Substitutions in a minibinder against the FAD-binding domain of ffsJ

The surface covered by the binder consisted of one helix and its neighbouring strands and loops, near the start of the target sequence. The target was the FAD-binding PCMH-type domain of ffsJ, an FAD-linked oxidoreductase from Aspergillus flavipes. All structures and binding effects described here were computed, and confirming them would take experiments.

Target sequence: TGSLPAYYIDVQHASDVTAAFHFAAKTNTAISIKNSGHDYNGRSSGPGSLSLRTRTLRSTTYHPSFTPASCKTPTGKAVTLGAGVNFHEVYTFAHENKVTFVGGSGPTVGASGGWVLTGGHGVLSRAYGLGIDRVVEFELVTPDGEHRIANACQNADLFWALRGGGGSTFGVVLSSTHRVEPE

Starting binder sequence: MEEIIKAIENVAKKYGARKSIFVNEDGEILVNLRRIKEKESKYQDFKLSEITPEELKKKLKELLN

The two are predicted to dock like this:
Amino acid sequence: TGSLPAYYIDVQHASDVTAAFHFAAKTNTAISIKNSGHDYNGRSSGPGSLSLRTRTLRSTTYHPSFTPASCKTPTGKAVTLGAGVNFHEVYTFAHENKVTFVGGSGPTVGASGGWVLTGGHGVLSRAYGLGIDRVVEFELVTPDGEHRIANACQNADLFWALRGGGGSTFGVVLSSTHRVEPE
Amino acid sequence: MEEIIKAIENVAKKYGARKSIFVNEDGEILVNLRRIKEKESKYQDFKLSEITPEELKKKLKELLN
Repeated sequence: TGSLPAYYIDVQHASDVTAAFHFAAKTNTAISIKNSGHDYNGRSSGPGSLSLRTRTLRSTTYHPSFTPASCKTPTGKAVTLGAGVNFHEVYTFAHENKVTFVGGSGPTVGASGGWVLTGGHGVLSRAYGLGIDRVVEFELVTPDGEHRIANACQNADLFWALRGGGGSTFGVVLSSTHRVEPE
Repeated sequence: MEEIIKAIENVAKKYGARKSIFVNEDGEILVNLRRIKEKESKYQDFKLSEITPEELKKKLKELLN
């Protein structure tokens, strides 16, 4: 029996977000982002908005020495986290690699996407200040549909805006790279 | 609508693809399909009122080939 279709797009690759932005522009459809289990963008768009779910972006990668794209200087030890990775998952991953990840306290809260993209309201505003200062690079799709890497050396104005907490207005974060410390 | 959803599901199953579907209030539809072996999703949008299930199956098969 044909159950009602989901009213969201599961993001598995940048092309899913590109398609969503192109569709939304063509059809005047509002976009909302769901990152963890919380609706950090609220329900202001209501029925008919195109929801993008980033929970499926679960990759974690440890870098013993990370150099952001177009930069010349390594930033030391870092981890790259998909937008759907929550704090519990990242703390487990950090422990496995003998590093310390500085971030928020909610085990189900997304470490890169949900935390960065909410616009800084409520409980997440507190956690926001502890971890965001360690982000050295974002991977995202901007509203024009373009897949971009933002850091201090390229797309720097976008990078600083994302760290300033207005992430949802700048696009959909797919991953972020965070400095970590030895355990 | 039910027949259109069935058409999408049948093609996705046939090609081993994961699907995501969105429908707005005006009957405009976005379908994203990603075969498990591929990195990128393919996508097709259309108006419900302008396509039959058979036409949609043909478009989606061409998209995934």

The 65-residue binder met this surface mainly through three strands and a loop. Several of its side chains gathered around target F23, while polar groups reached target Q12, S15 and D16 near the beginning of the helix. Each candidate was made from the best design so far, called the baseline, and was compared with it.

Candidate 1. The substitution was E to Y at position 28, in the binder's second strand, where the glutamate had rested against target F23 and T27. Computed binding went up, and Y28 entered the baseline. The tyrosine touched the same target residues, so the gain probably came from the quality of the contact. An aromatic ring suits a phenylalanine and a threonine methyl group better than a carboxylate, which is costly to remove from water.

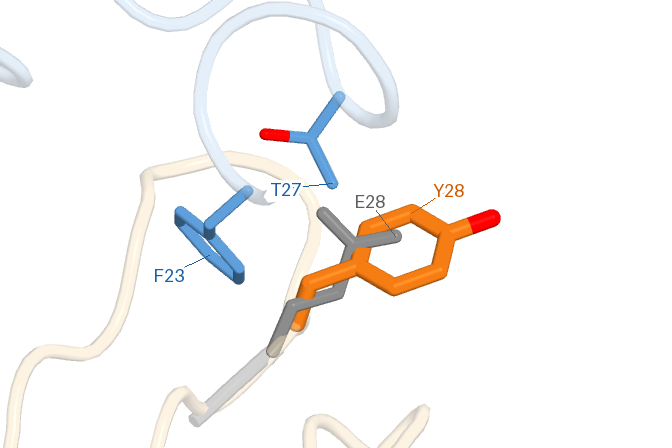
E to Y at position 28 beside target F23 and T27, with the old side chain in gray, the new one in orange and target residues in blue. Each close-up shows one of several predicted models, with close polar atoms joined by dashes; the discussion ignores those that don't recur across predictions.

Candidate 2. Further along the second strand, N to I at position 32 replaced a side chain that hydrogen-bonded to target D16. The candidate ranked better and became the baseline. The isoleucine gave up that bond and lay against target I9 and A19, while binder R18 gained a hydrogen bond to target Q12. Covering this small nonpolar patch was apparently worth more than the polar contact it displaced.

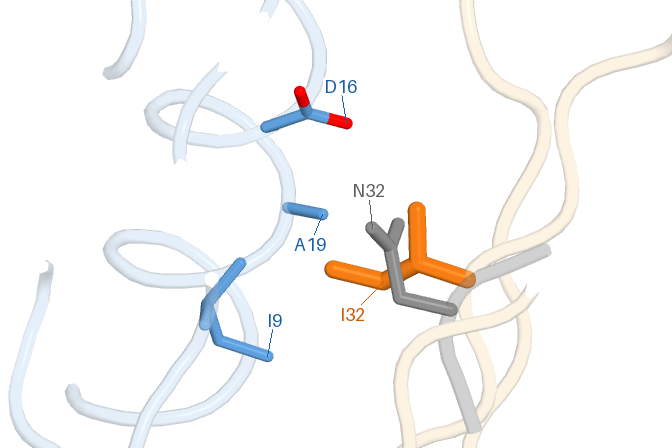
N to I at position 32, with target I9, D16 and A19.

Candidate 3. The substitution E to T at position 2 lay in the binder's first helix, where the glutamate had no lasting contact with the target. Computed binding was essentially unchanged, and the baseline was kept. The threonine also stayed out of the interface. The hydrogen bond from binder R18 to target Q12 disappeared, which suggested that it had contributed little.

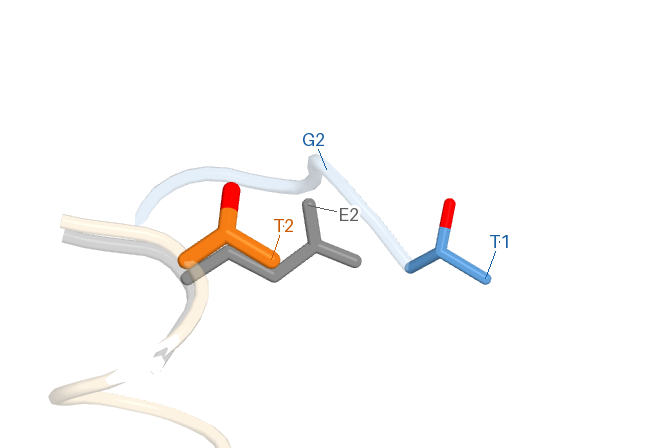
E to T at position 2, with target T1 and G2.

Candidate 4. Three substitutions were combined: E to Y at position 2, L to M at position 30 and I to F at position 32. Binder E2 had no steady partner, whereas in the second strand L30 touched target F23 and I32 touched target I9 and A19. The candidate ranked far worse and was set aside. Binder Y2 stayed clear of the target, M30 added target A19 to its contacts, and F32 added target D16. Nearby, binder R18 and R34 lost their hydrogen bonds to target Q12, E40 gained one to target H13, and E25 left target G48. The longer or bulkier side chains may have crowded the centre of the interface, although no single substitution could be blamed.

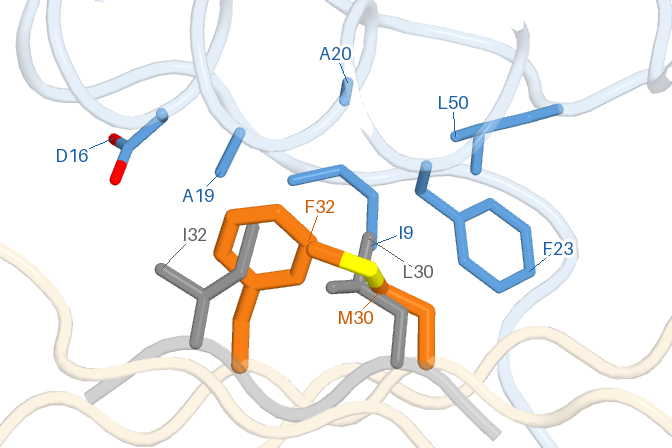
I to F at position 32 and L to M at position 30, among target I9, D16, A19, A20, F23 and L50.

Candidate 5. This candidate carried I to F at position 4, E to P at position 25 and I to L at position 29. In the binder, I4 of the first helix made no steady target contact, E25 in a loop touched target G48, and I29 of the second strand only grazed target F23. The combination was predicted to boost binding, and all three substitutions were carried forward. Each new residue had the same contacts as its predecessor, so the contacts did not explain the gain. Proline may have stiffened the loop, or the other two may have improved packing within the binder, but their effects were not separated.

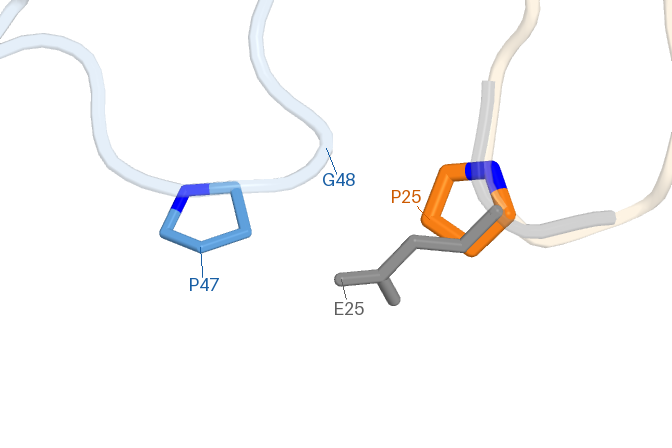
E to P at position 25, with target P47 and G48.

Candidate 6. The substitution I to N at position 32 restored the starting residue where isoleucine had covered target I9 and A19. Computed binding went down, so I32 stayed. This time the asparagine found no steady partner. Binder S20 also lost contact with target I9, and binder S41 lost its hydrogen bonds to target S15 and D16. New hydrogen bonds from binder K39, E40 and Y43 evidently did not compensate. As in candidate 2, the site appeared to prefer a compact nonpolar group to an amide.

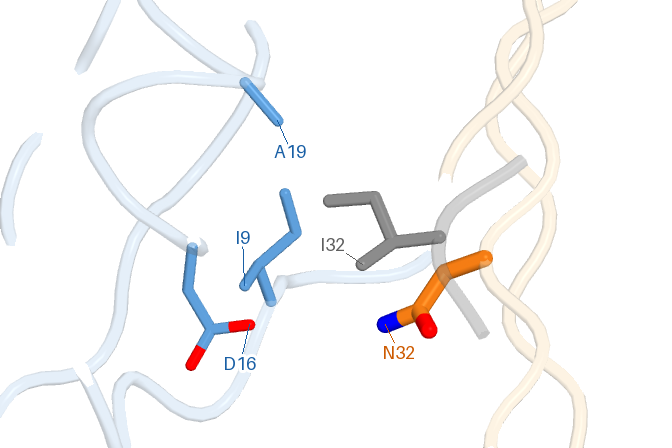
I to N at position 32, with target I9, D16 and A19.

Candidate 7. In the first strand, F to H at position 22 altered a ring that nestled among target Y7, F23, T29, S49 and L50. The candidate ranked worse and was not adopted. The histidine retained only target F23 and L50. Its smaller, more polar ring probably filled this partly hydrophobic site less completely.

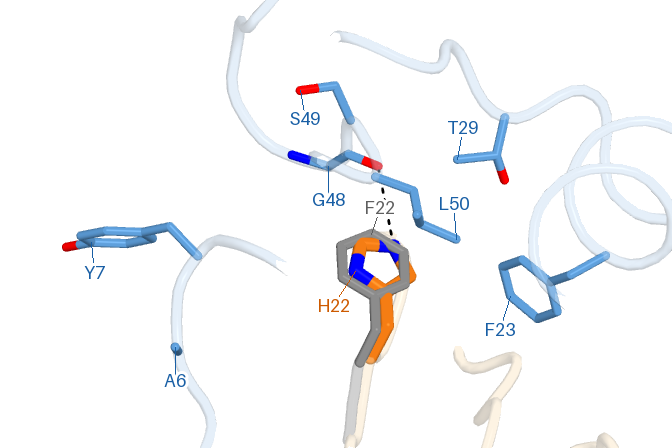
F to H at position 22, with target A6, Y7, F23, T29, G48, S49 and L50.

Candidate 8. The substitution R to N at position 34 shortened a second-strand side chain that hydrogen-bonded to target Q12. The candidate ranked about level with the baseline, which kept R34. The asparagine bonded to target H13 instead. Binder K39 gained a backbone hydrogen bond to that histidine, while binder E40 ceased to touch it. One set of polar contacts seemed able to stand in for another here.

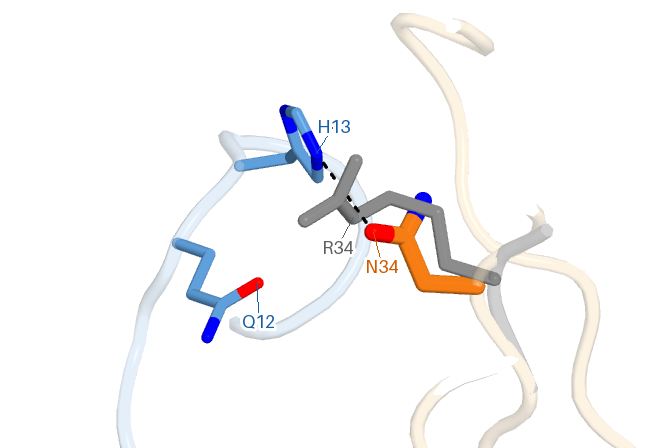
R to N at position 34, with target Q12 and H13.

Candidate 9. The second strand received L to V at position 30, where the leucine had leaned on target F23. This was predicted to diminish binding greatly, and L30 was retained. The valine still touched target F23, so no lost partner accounted for the drop. Being shorter and branched closer to the backbone, it may have left a gap beside the ring.

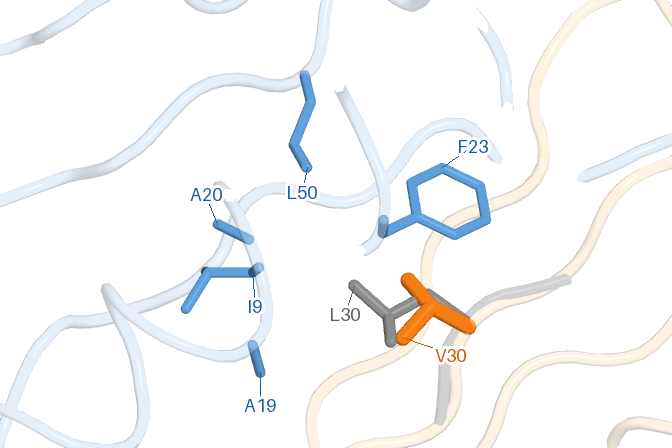
L to V at position 30, with target I9, A19, A20, F23 and L50.

Candidate 10. The substitution S to N at position 41 fell in the loop before the third strand. The serine had made a backbone hydrogen bond to target S15 and a hydrogen bond to target D16. Computed binding went down sharply, and the baseline stood. The asparagine preserved both interactions and added hydrogen bonding and packing with target S15, so the contacts left the result unexplained. One possibility was that the larger side chain fitted only by straining the loop.

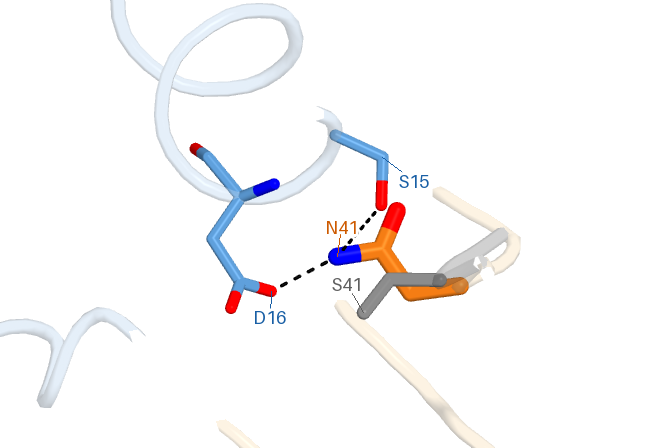
S to N at position 41, with target S15 and D16.

Candidate 11. The substitutions were N to I at position 24, K to H at position 39 and D to W at position 45. Binder N24, in the first strand, had hydrogen-bonded to target T29, and K39, in a loop, had brushed target H13. Binder D45, in the third strand, had touched target F23 and formed a salt bridge with target K26. The candidate ranked far worse and was dropped. It could not be placed reliably on the target, so no new contacts could be assigned. Loss of the hydrogen bond and salt bridge was a plausible cause, but none of the substitutions was tested alone.

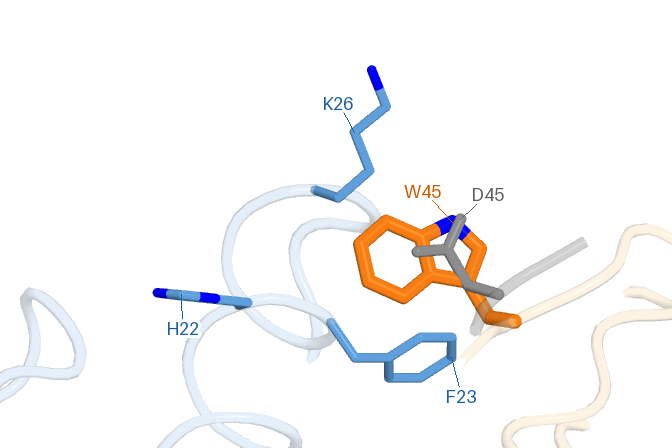
D to W at position 45, with target H22, F23 and K26.

Candidate 12. The substitution L to Y at position 29 changed a second-strand residue that had only marginal contact with target F23. Computed binding went down steeply, and L29 remained. No dependable bound arrangement emerged. Side chains alternate sides along a strand, so with binder Y28 and L30 facing the target, position 29 probably pointed into the binder's own core. That space may have accepted isoleucine or leucine but not a large ring bearing a hydroxyl group.

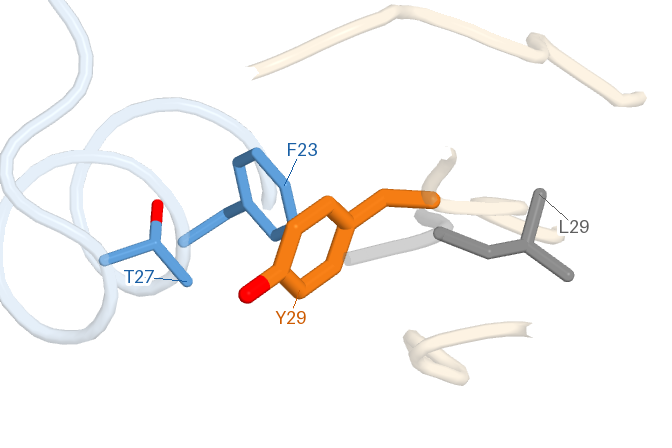
L to Y at position 29, with the candidate laid onto the baseline's pose beside target F23 and T27.

Candidate 13. This candidate combined S to A at position 20, G to I at position 27 and Y to D at position 28. In the binder's first strand, S20 had touched target I9. In its second, G27 had no steady partner and Y28 lay against target F23 and T27. The candidate ranked far worse, and none of the substitutions was kept. The binder sat differently on the target, with its A20 against target F170 and neither its I27 nor its D28 in lasting contact. A penalty for a carboxylate at position 28 would agree with candidate 1, but replacing the glycine could also have distorted the adjoining turn, and the causes could not be separated.

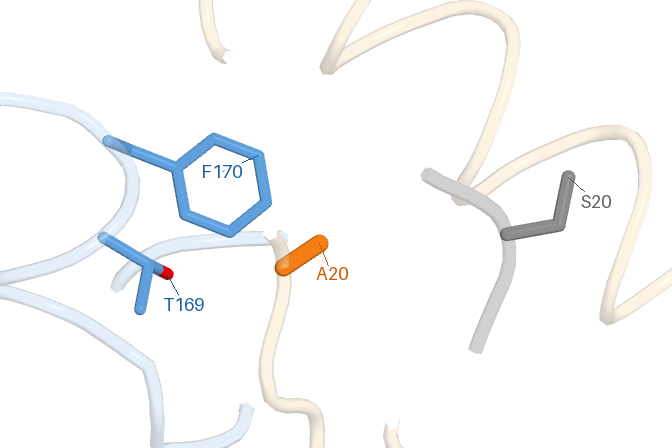
S to A at position 20, with the baseline binder laid onto the candidate's pose beside target T169 and F170.

Candidate 14. The substitution E to W at position 40 replaced a loop residue that rested on target H13. It was predicted to diminish binding and was not carried forward. The tryptophan lost that contact and only skimmed target S15. The rigid ring probably could not lie along the histidine as a flexible side chain could.

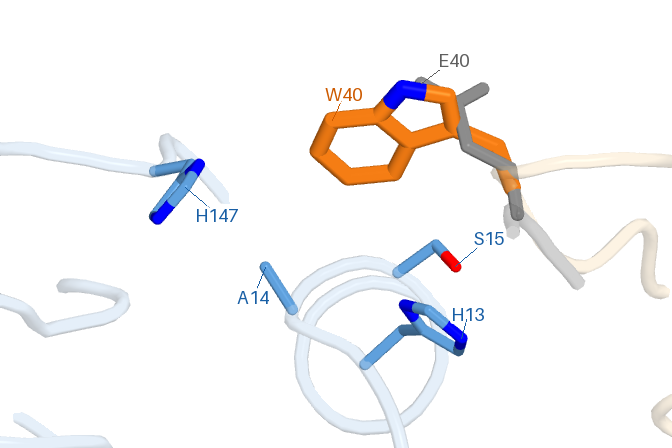
E to W at position 40, with target H13, A14, S15 and H147.

Candidate 15. The substitution I to M at position 32 again changed the residue covering target I9 and A19. The candidate ranked far worse, leaving I32 in place. The methionine kept both partners and reached target D16, while binder E40 gained contact with target S15. Like the phenylalanine in candidate 4, it brought nonpolar atoms against a charged aspartate, which may have been costly. The site seemed to need the compact, branched shape of isoleucine as well as its hydrophobicity.

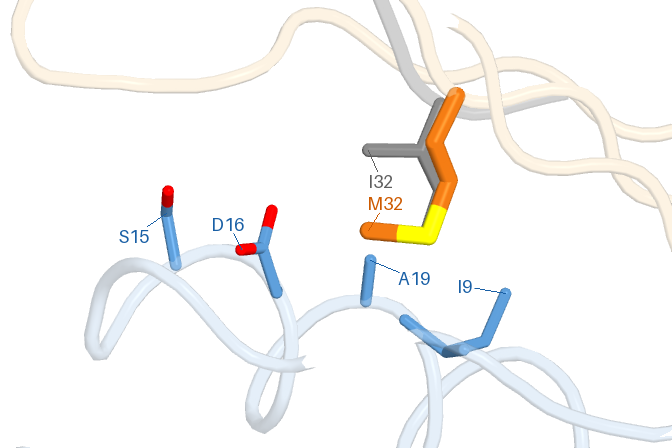
I to M at position 32, with target I9, S15, D16 and A19.

Candidate 16. The substitution E to K at position 40 reversed the charge of the loop residue lying against target H13. Computed binding stayed about the same, and E40 was kept. The lysine touched the histidine as the glutamate had. Together with candidate 14, this suggested that a long, flexible side chain mattered more here than the sign of its charge.

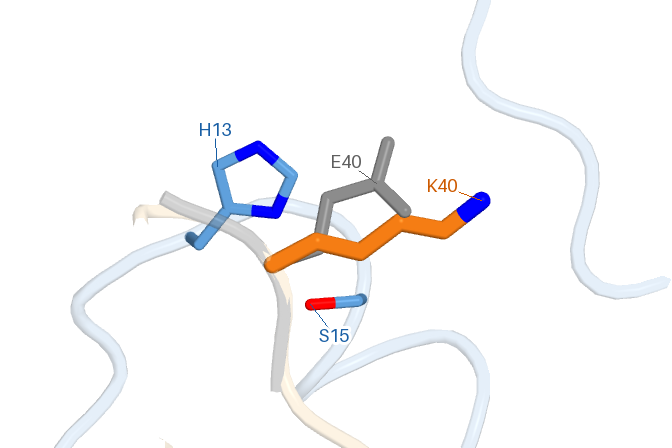
E to K at position 40, with target H13 and S15.

The best design overall was candidate 5, which carried Y28 and I32 from the first two candidates along with its own F4, P25 and L29. It ranked far better than the starting design, and its interface was predicted with confidence.

Final binder sequence: MEEFIKAIENVAKKYGARKSIFVNPDGYLLVILRRIKEKESKYQDFKLSEITPEELKKKLKELLN

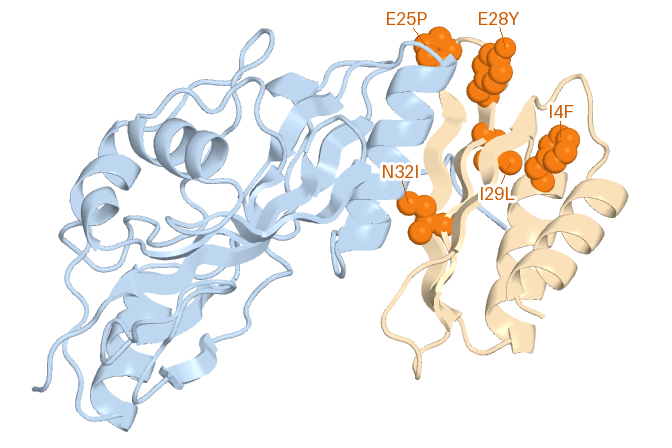
The final complex, with the target in pale blue, the binder in pale orange and the side chains that differ from the start as orange spheres.

The predictions favored a binder whose strands laid closely fitted nonpolar side chains over target I9, A19, F23 and L50. Four binder positions appeared to carry this centre: phenylalanine at 22, tyrosine rather than an acid at 28, leucine at 30 and isoleucine at 32. A small serine was favored at position 41, facing target S15 and D16. The best design also kept hydrogen bonds from binder N24 to target T29 and from binder Y43 to target H22, and a salt bridge from binder D45 to target K26, although their individual worth was not established. Near target Q12 and H13 there was more latitude, with arginine or asparagine tolerated at binder position 34 and glutamate or lysine at 40.

The predictions disfavored histidine at binder position 22, valine at 30, asparagine or methionine at 32, asparagine at 41, and large rings at 29 and 40. Several candidates made additional contacts yet ranked far worse, so the fit of each side chain appeared to count for more than how much of the target it touched.